# A helical minibinder against a Hydrogenophaga thioesterase domain protein

Target, a thioesterase domain-containing protein from Hydrogenophaga sp. Root209: MLEELGVELVQWRAGYCEMALPLAPRHLNRRGRVQGGVAATLLDAACGYAGLLSAADGVAADAATITLSVSYLRKLDQGRLRVIGRVTGEGRSIYFSSGELFAPDGSLAATAIGSFKKSTTTRAGETPC

Starting binder, 78 residues: GPITPEQQREFMRLIFQRIQRAQRAYYAGRISREELAEHLAELDRANDELEELPPREQSGFFRRFAPEEYRRAREAAQ

The site spans target strands (E8 to R13, M19), helical residues (L2, E3, Y49, L53) and loops (around A61 and S119). The binder's first helix lies against target L9, W12 and Y49, while its second runs from the loops to R13. All structures and effects on binding come from a prediction model, not from measurement. Each mutant is compared with the baseline, the best design so far.

## F16->V, L36->V, A37->M

Binder F16 nestles among target L2, V7, E8, L9, M19 and Y49; L36 and A37 touch target A61. Carrying these swaps, the binder is predicted to fall far short of the baseline. It finds no reliable pose, perhaps because valine underfills the ring's greasy pocket.

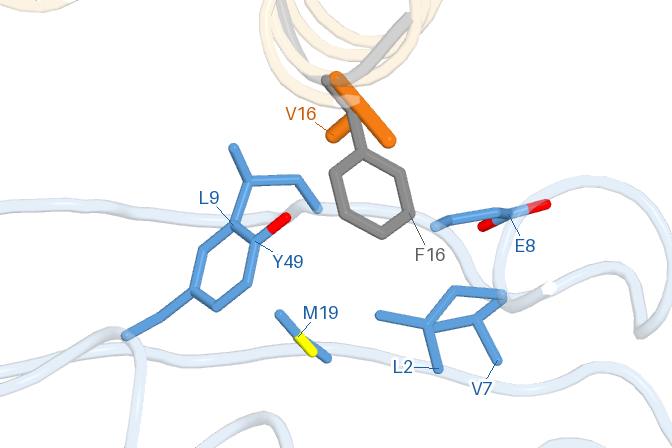
F16->V on the earlier pose near target L9, M19 and Y49, with the old side chain gray, the new one orange and target residues blue. In every panel, a dashed line is a polar contact in that particular model; the description keeps to bonds found in a majority of the models.

## I19->V, A37->M, E51->A

Binder I19 rests on target W12 and Y49, A37 meets target A61, and E51 pairs with target R13. This mutant should bind far less avidly than the baseline. Its placement is uncertain; lost packing, added bulk or lost charge could each contribute.

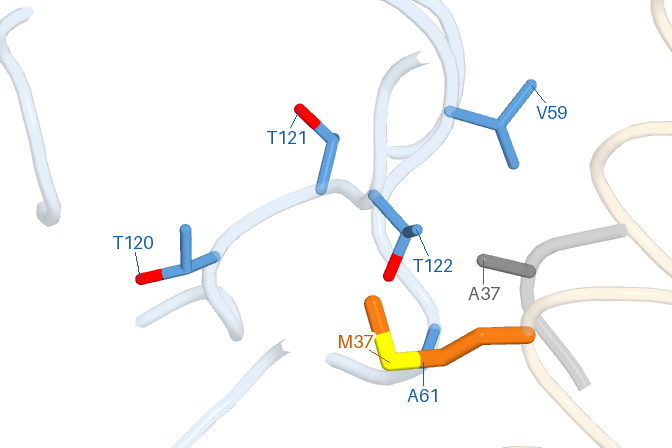
A37->M beside target V59, A61 and T121.

## F16->L, A37->V, E51->Q

These swaps alter the ring near target Y49, the methyl on target A61 and the acid facing target R13. Binding drops, per the model. No dependable pose emerges, so the cause stays open.

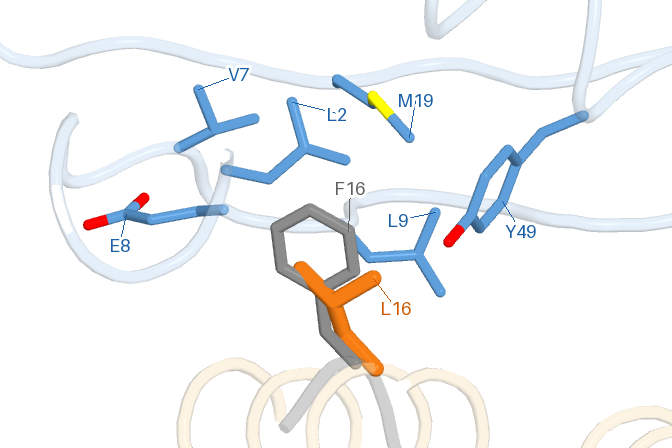
F16->L among target L2, L9, M19 and Y49.

## N47->Q

Binder N47 hydrogen-bonds to the backbone of target W12. With glutamine, the binder far outperforms the baseline in predicted binding and replaces it. The bond persists, while binder I15 gains target W12 and D44 forms a salt bridge with target R13. The extra methylene probably lets the amide reach the strand while both helices seat better.

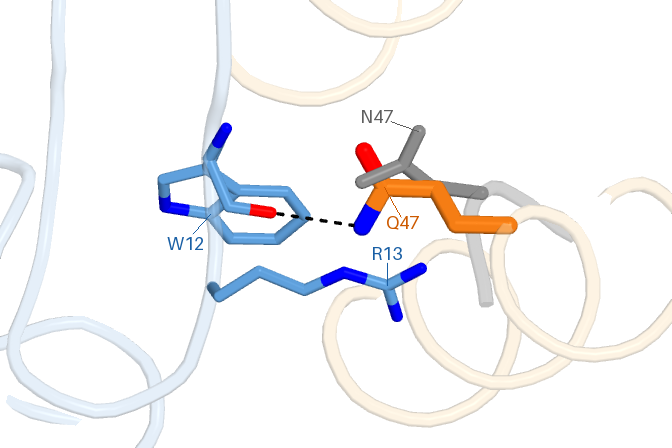
N47->Q beside target W12 and R13.

## I19->V, Y27->L, A37->D

In the new baseline, I19 touches target W12 and Y49, Y27 hydrogen-bonds to target D62's backbone, and A37 meets target A60. The mutant should bind much more weakly. No convincing pose forms; leucine cannot make tyrosine's bond, and aspartate may be costly to bury.

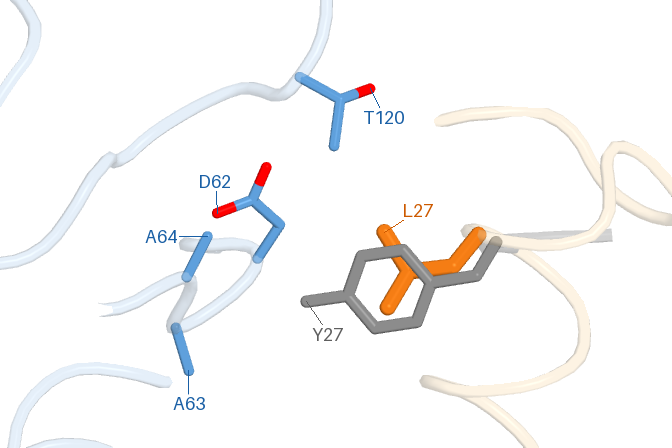
Y27->L on the earlier pose, near target D62 and T120.

## Y27->H, L43->I, D44->Q

Binder Y27 meets target D62, L43 leans on target W12, and D44 contacts target R13 and L53. Modelled binding falls. H27 bonds to D62 and I43 retains W12, but neither Q44 nor binder D48 pairs with R13, and binder I15 leaves W12. The lost charge pairing is a plausible cause.

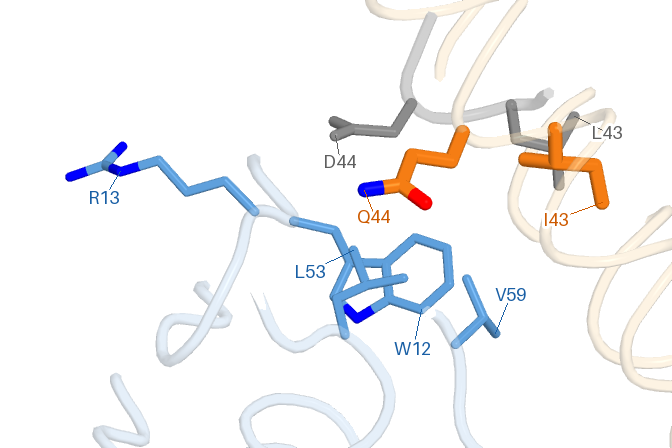
D44->Q and L43->I near target W12, R13 and L53.

## F16->V

Binder F16 fills the hollow lined by target L2, V7, L9, M19 and Y49. With valine as the only swap, the binder is predicted to trail the baseline badly. It has no trustworthy pose, suggesting that a short, branched side chain cannot replace the ring's broad nonpolar surface.

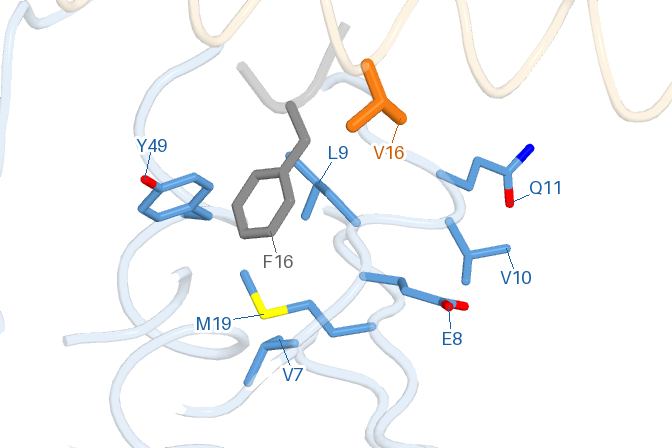
F16->V among target V7, L9, M19 and Y49.

## M12->D, F16->Y, Y26->L

Binder M12 lies on target L9, F16 occupies its pocket, and Y26 touches target D62 and hydrogen-bonds to target T120. This mutant should bind far less tightly, and the model cannot place it confidently. A carboxylate and a hydroxyl probably suit the greasy patch poorly.

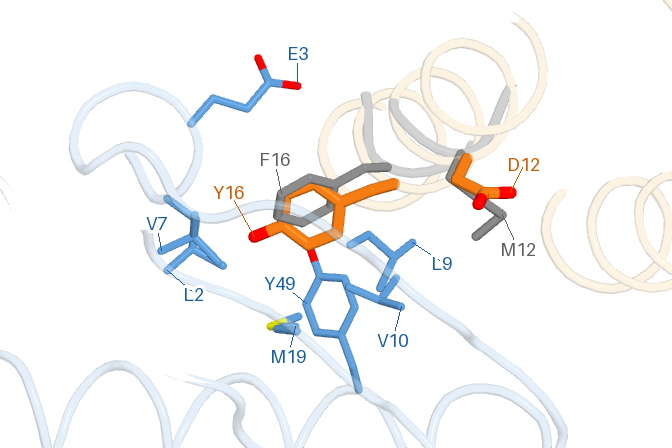
F16->Y and M12->D on the earlier pose, near target L9, M19 and Y49.

## Y27->R, F61->W, E68->S

Binder Y27 bonds to target D62's backbone; F61 and E68, in the third helix, make no lasting target contact. Binding rises, per the model, and all three swaps enter the baseline. R27 forms a salt bridge with D62, while binder R33 and L40 gain target V59 and A61, respectively. Charge pairing is a likely benefit, though W61 and S68, still off the interface, could act indirectly.

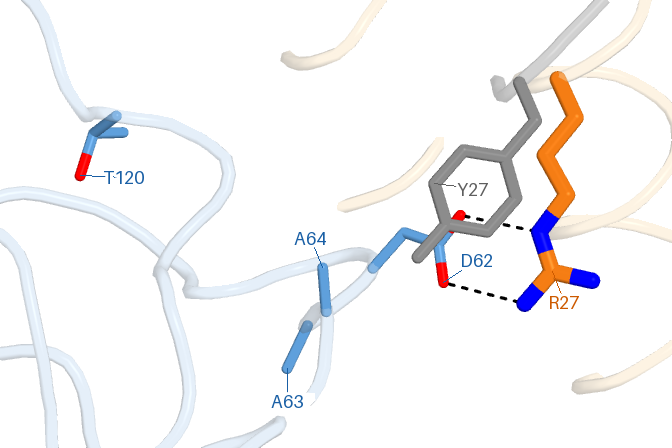
Y27->R near target D62 and T120.

## R27->L, L40->I, L43->I

Binder R27 pairs with target D62, L40 covers target W12, V59 and A61, and L43 grazes W12. The swapped binder underperforms the baseline in predicted binding. The salt bridge disappears, and I40 loses W12 although I43 packs there. Either loss might outweigh the contacts gained elsewhere.

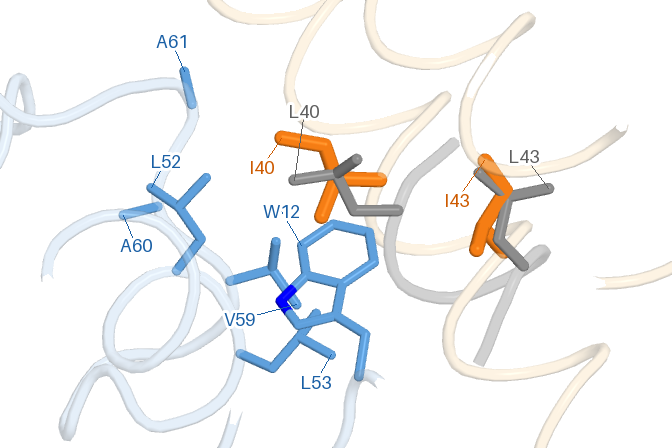
L40->I and L43->I near target W12, V59 and A61.

## Q47->Y

Binder Q47 hydrogen-bonds to target W12's backbone and, through its own backbone, to target R13. The tyrosine mutant should bind far less avidly. No settled pose results; a rigid ring probably cannot reproduce the amide's fit against the strand.

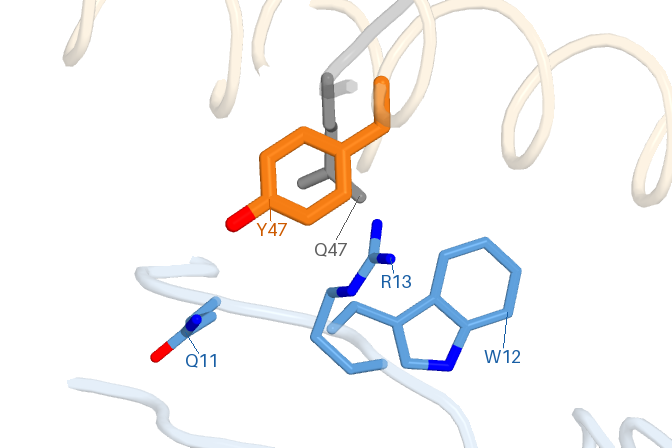
Q47->Y beside target Q11, W12 and R13.

## L40->F

Binder L40 sits against target W12, V59 and A61. With phenylalanine, modelled binding holds about steady, and leucine stays. The ring trades V59 for target L52, suggesting a nonpolar patch with room for either shape.

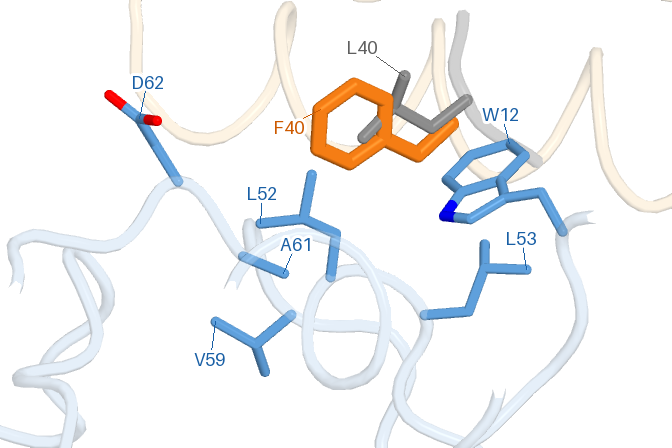
L40->F among target W12, L52, V59 and A61.

## I15->W, I19->G, R27->L

Binder I15 and I19 both touch target W12, I19 also meets target Y49, and R27 pairs with target D62. This combination is predicted to fall well below the baseline, with no secure pose. Glycine removes packing and can loosen a helix, tryptophan may crowd W12, and leucine offers no charge.

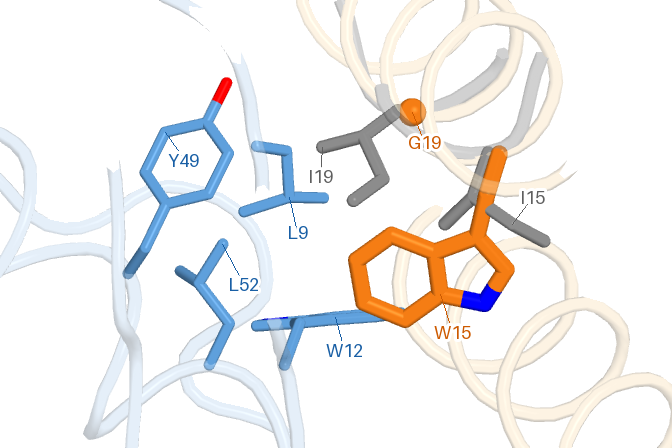
I15->W and I19->G on the earlier pose, near target W12 and Y49.

## D48->Q

Binder D48 forms a salt bridge with target R13. The mutant should bind about as well as the baseline, which is kept. Q48 makes no persistent contact, but nearby binder D44 and E51 may satisfy the arginine without it.

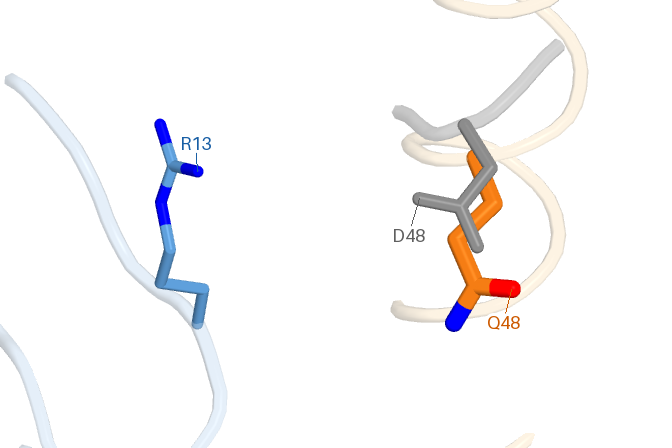
D48->Q beside target R13.

## R33->T, L36->W, Q47->E

Binder R33 bonds to target V59's backbone and touches target S119 and T120; L36 meets target A61, and Q47 bonds to target W12's backbone. Predicted binding drops sharply, and the pose is unresolved. Tryptophan may crowd the loop, while glutamate lacks the amide's hydrogen-bond donor.

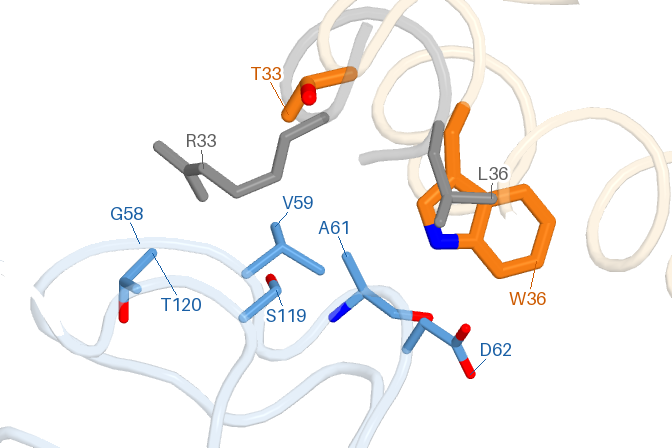
R33->T and L36->W on the earlier pose, near target V59, A61 and S119.

## F16->Y, Y26->I, R33->Q

Binder F16 sits in its pocket, Y26 touches target D62, and R33 reaches target V59, S119 and T120. This binder is computed to lag far behind the baseline. The pose shifts: Y16 loses target V7, E8 and M19, I26 makes no stable contact, and Q33 only skims the loops. The hydroxyl may hinder the ring's seating, though it is not tested alone.

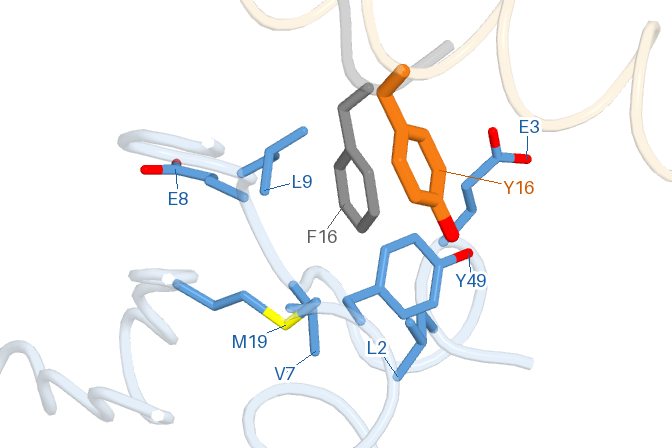
F16->Y among target V7, L9, M19 and Y49.

## R27->A, D44->Q, Q47->M

Binder R27 pairs with target D62, D44 with target R13, and Q47 bonds to target W12's backbone. The mutant should bind much less avidly. Q44 still touches target L53 and M47 lies against W12, but these polar links are gone. Packing and a new bridge from binder R24 to target E3 apparently cannot compensate.

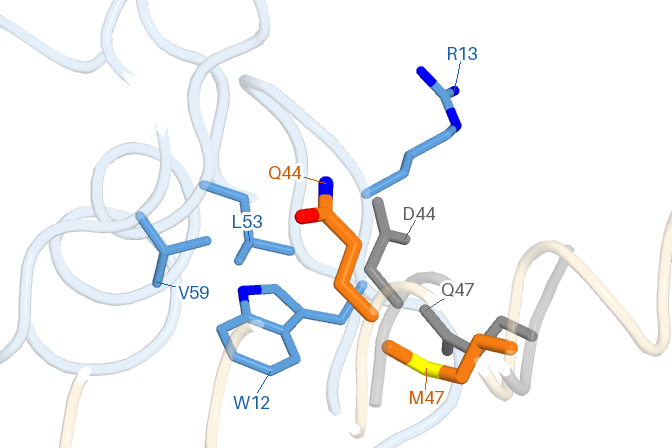
D44->Q and Q47->M near target W12, R13 and L53.

## Y26->T, R33->K, L36->V

Binder Y26 touches target D62, R33 contacts target V59, S119 and T120, and L36 meets target A61. Binding improves, per the model, and the three swaps are carried forward. T26 leaves the interface, K33 keeps S119, and V36 keeps A61. Binder Q23 gains a bond to A61's backbone, and L40 moves from A61 to target L52. Smaller side chains may let the loop settle better, but no single swap can be credited.

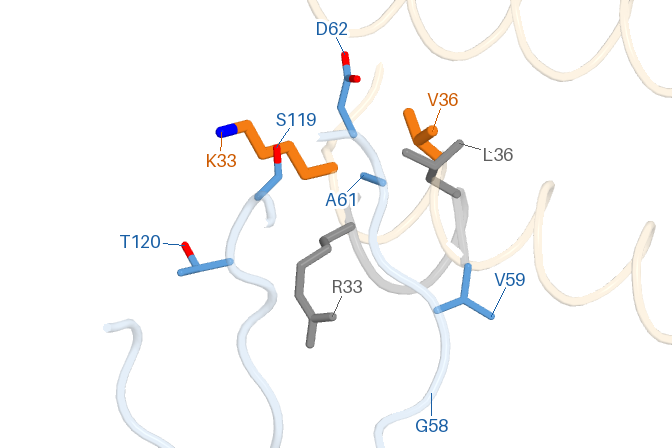
R33->K and L36->V near target V59, A61 and S119.

## A41->R

Binder A41 only brushes target V59. With arginine, the binder roughly matches the baseline in predicted binding, so alanine stays. R41 packs against V59 and binder K33 hydrogen-bonds to target S119, suggesting that this edge accepts a long side chain without rewarding it.

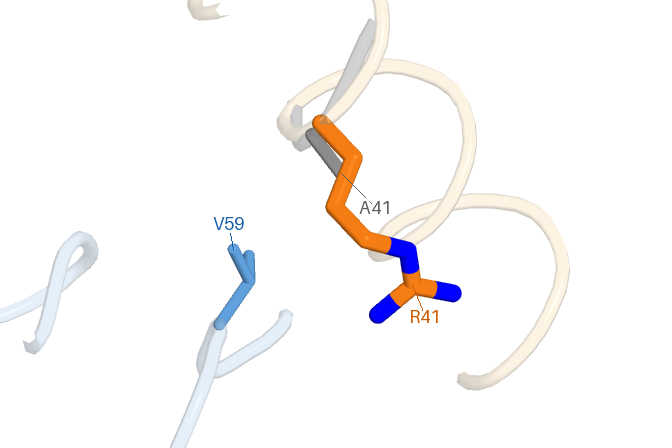
A41->R beside target V59.

## What the target asks of a binder

The best design carries Y26->T, Y27->R, R33->K, L36->V, N47->Q, F61->W and E68->S. It has a confidently modelled interface and is predicted to bind far better than the starting binder.

Final sequence: GPITPEQQREFMRLIFQRIQRAQRATRAGRISKEEVAEHLAELDRAQDELEELPPREQSGWFRRFAPSEYRRAREAAQ

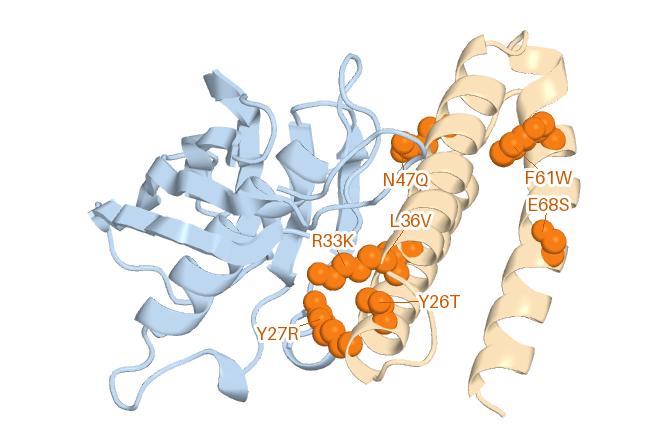
The final complex, with the target pale blue, the binder pale orange and side chains that differ from the start as orange spheres.

The predictions favor a nonpolar center: binder F16 in the pocket around target L9, M19 and Y49, flanked by M12, I15 and I19, with leucine or phenylalanine at 40 against target W12. Around it they favor matched polar groups: glutamine at 47 for W12's backbone, an acid at 44 for target R13, and arginine at 27 for target D62. Compact T26 and V36, together with K33, suit the loops, while binder positions 41 and 48 tolerate the swaps tried.

The clearest things to avoid are valine at 16 and tyrosine at 47, each very costly on its own in the model. Other replacements at those positions, trimming I19, enlarging A37 and neutralizing R27 or D44 also accompany weaker predicted binding, but only in combinations, so those warnings are less certain.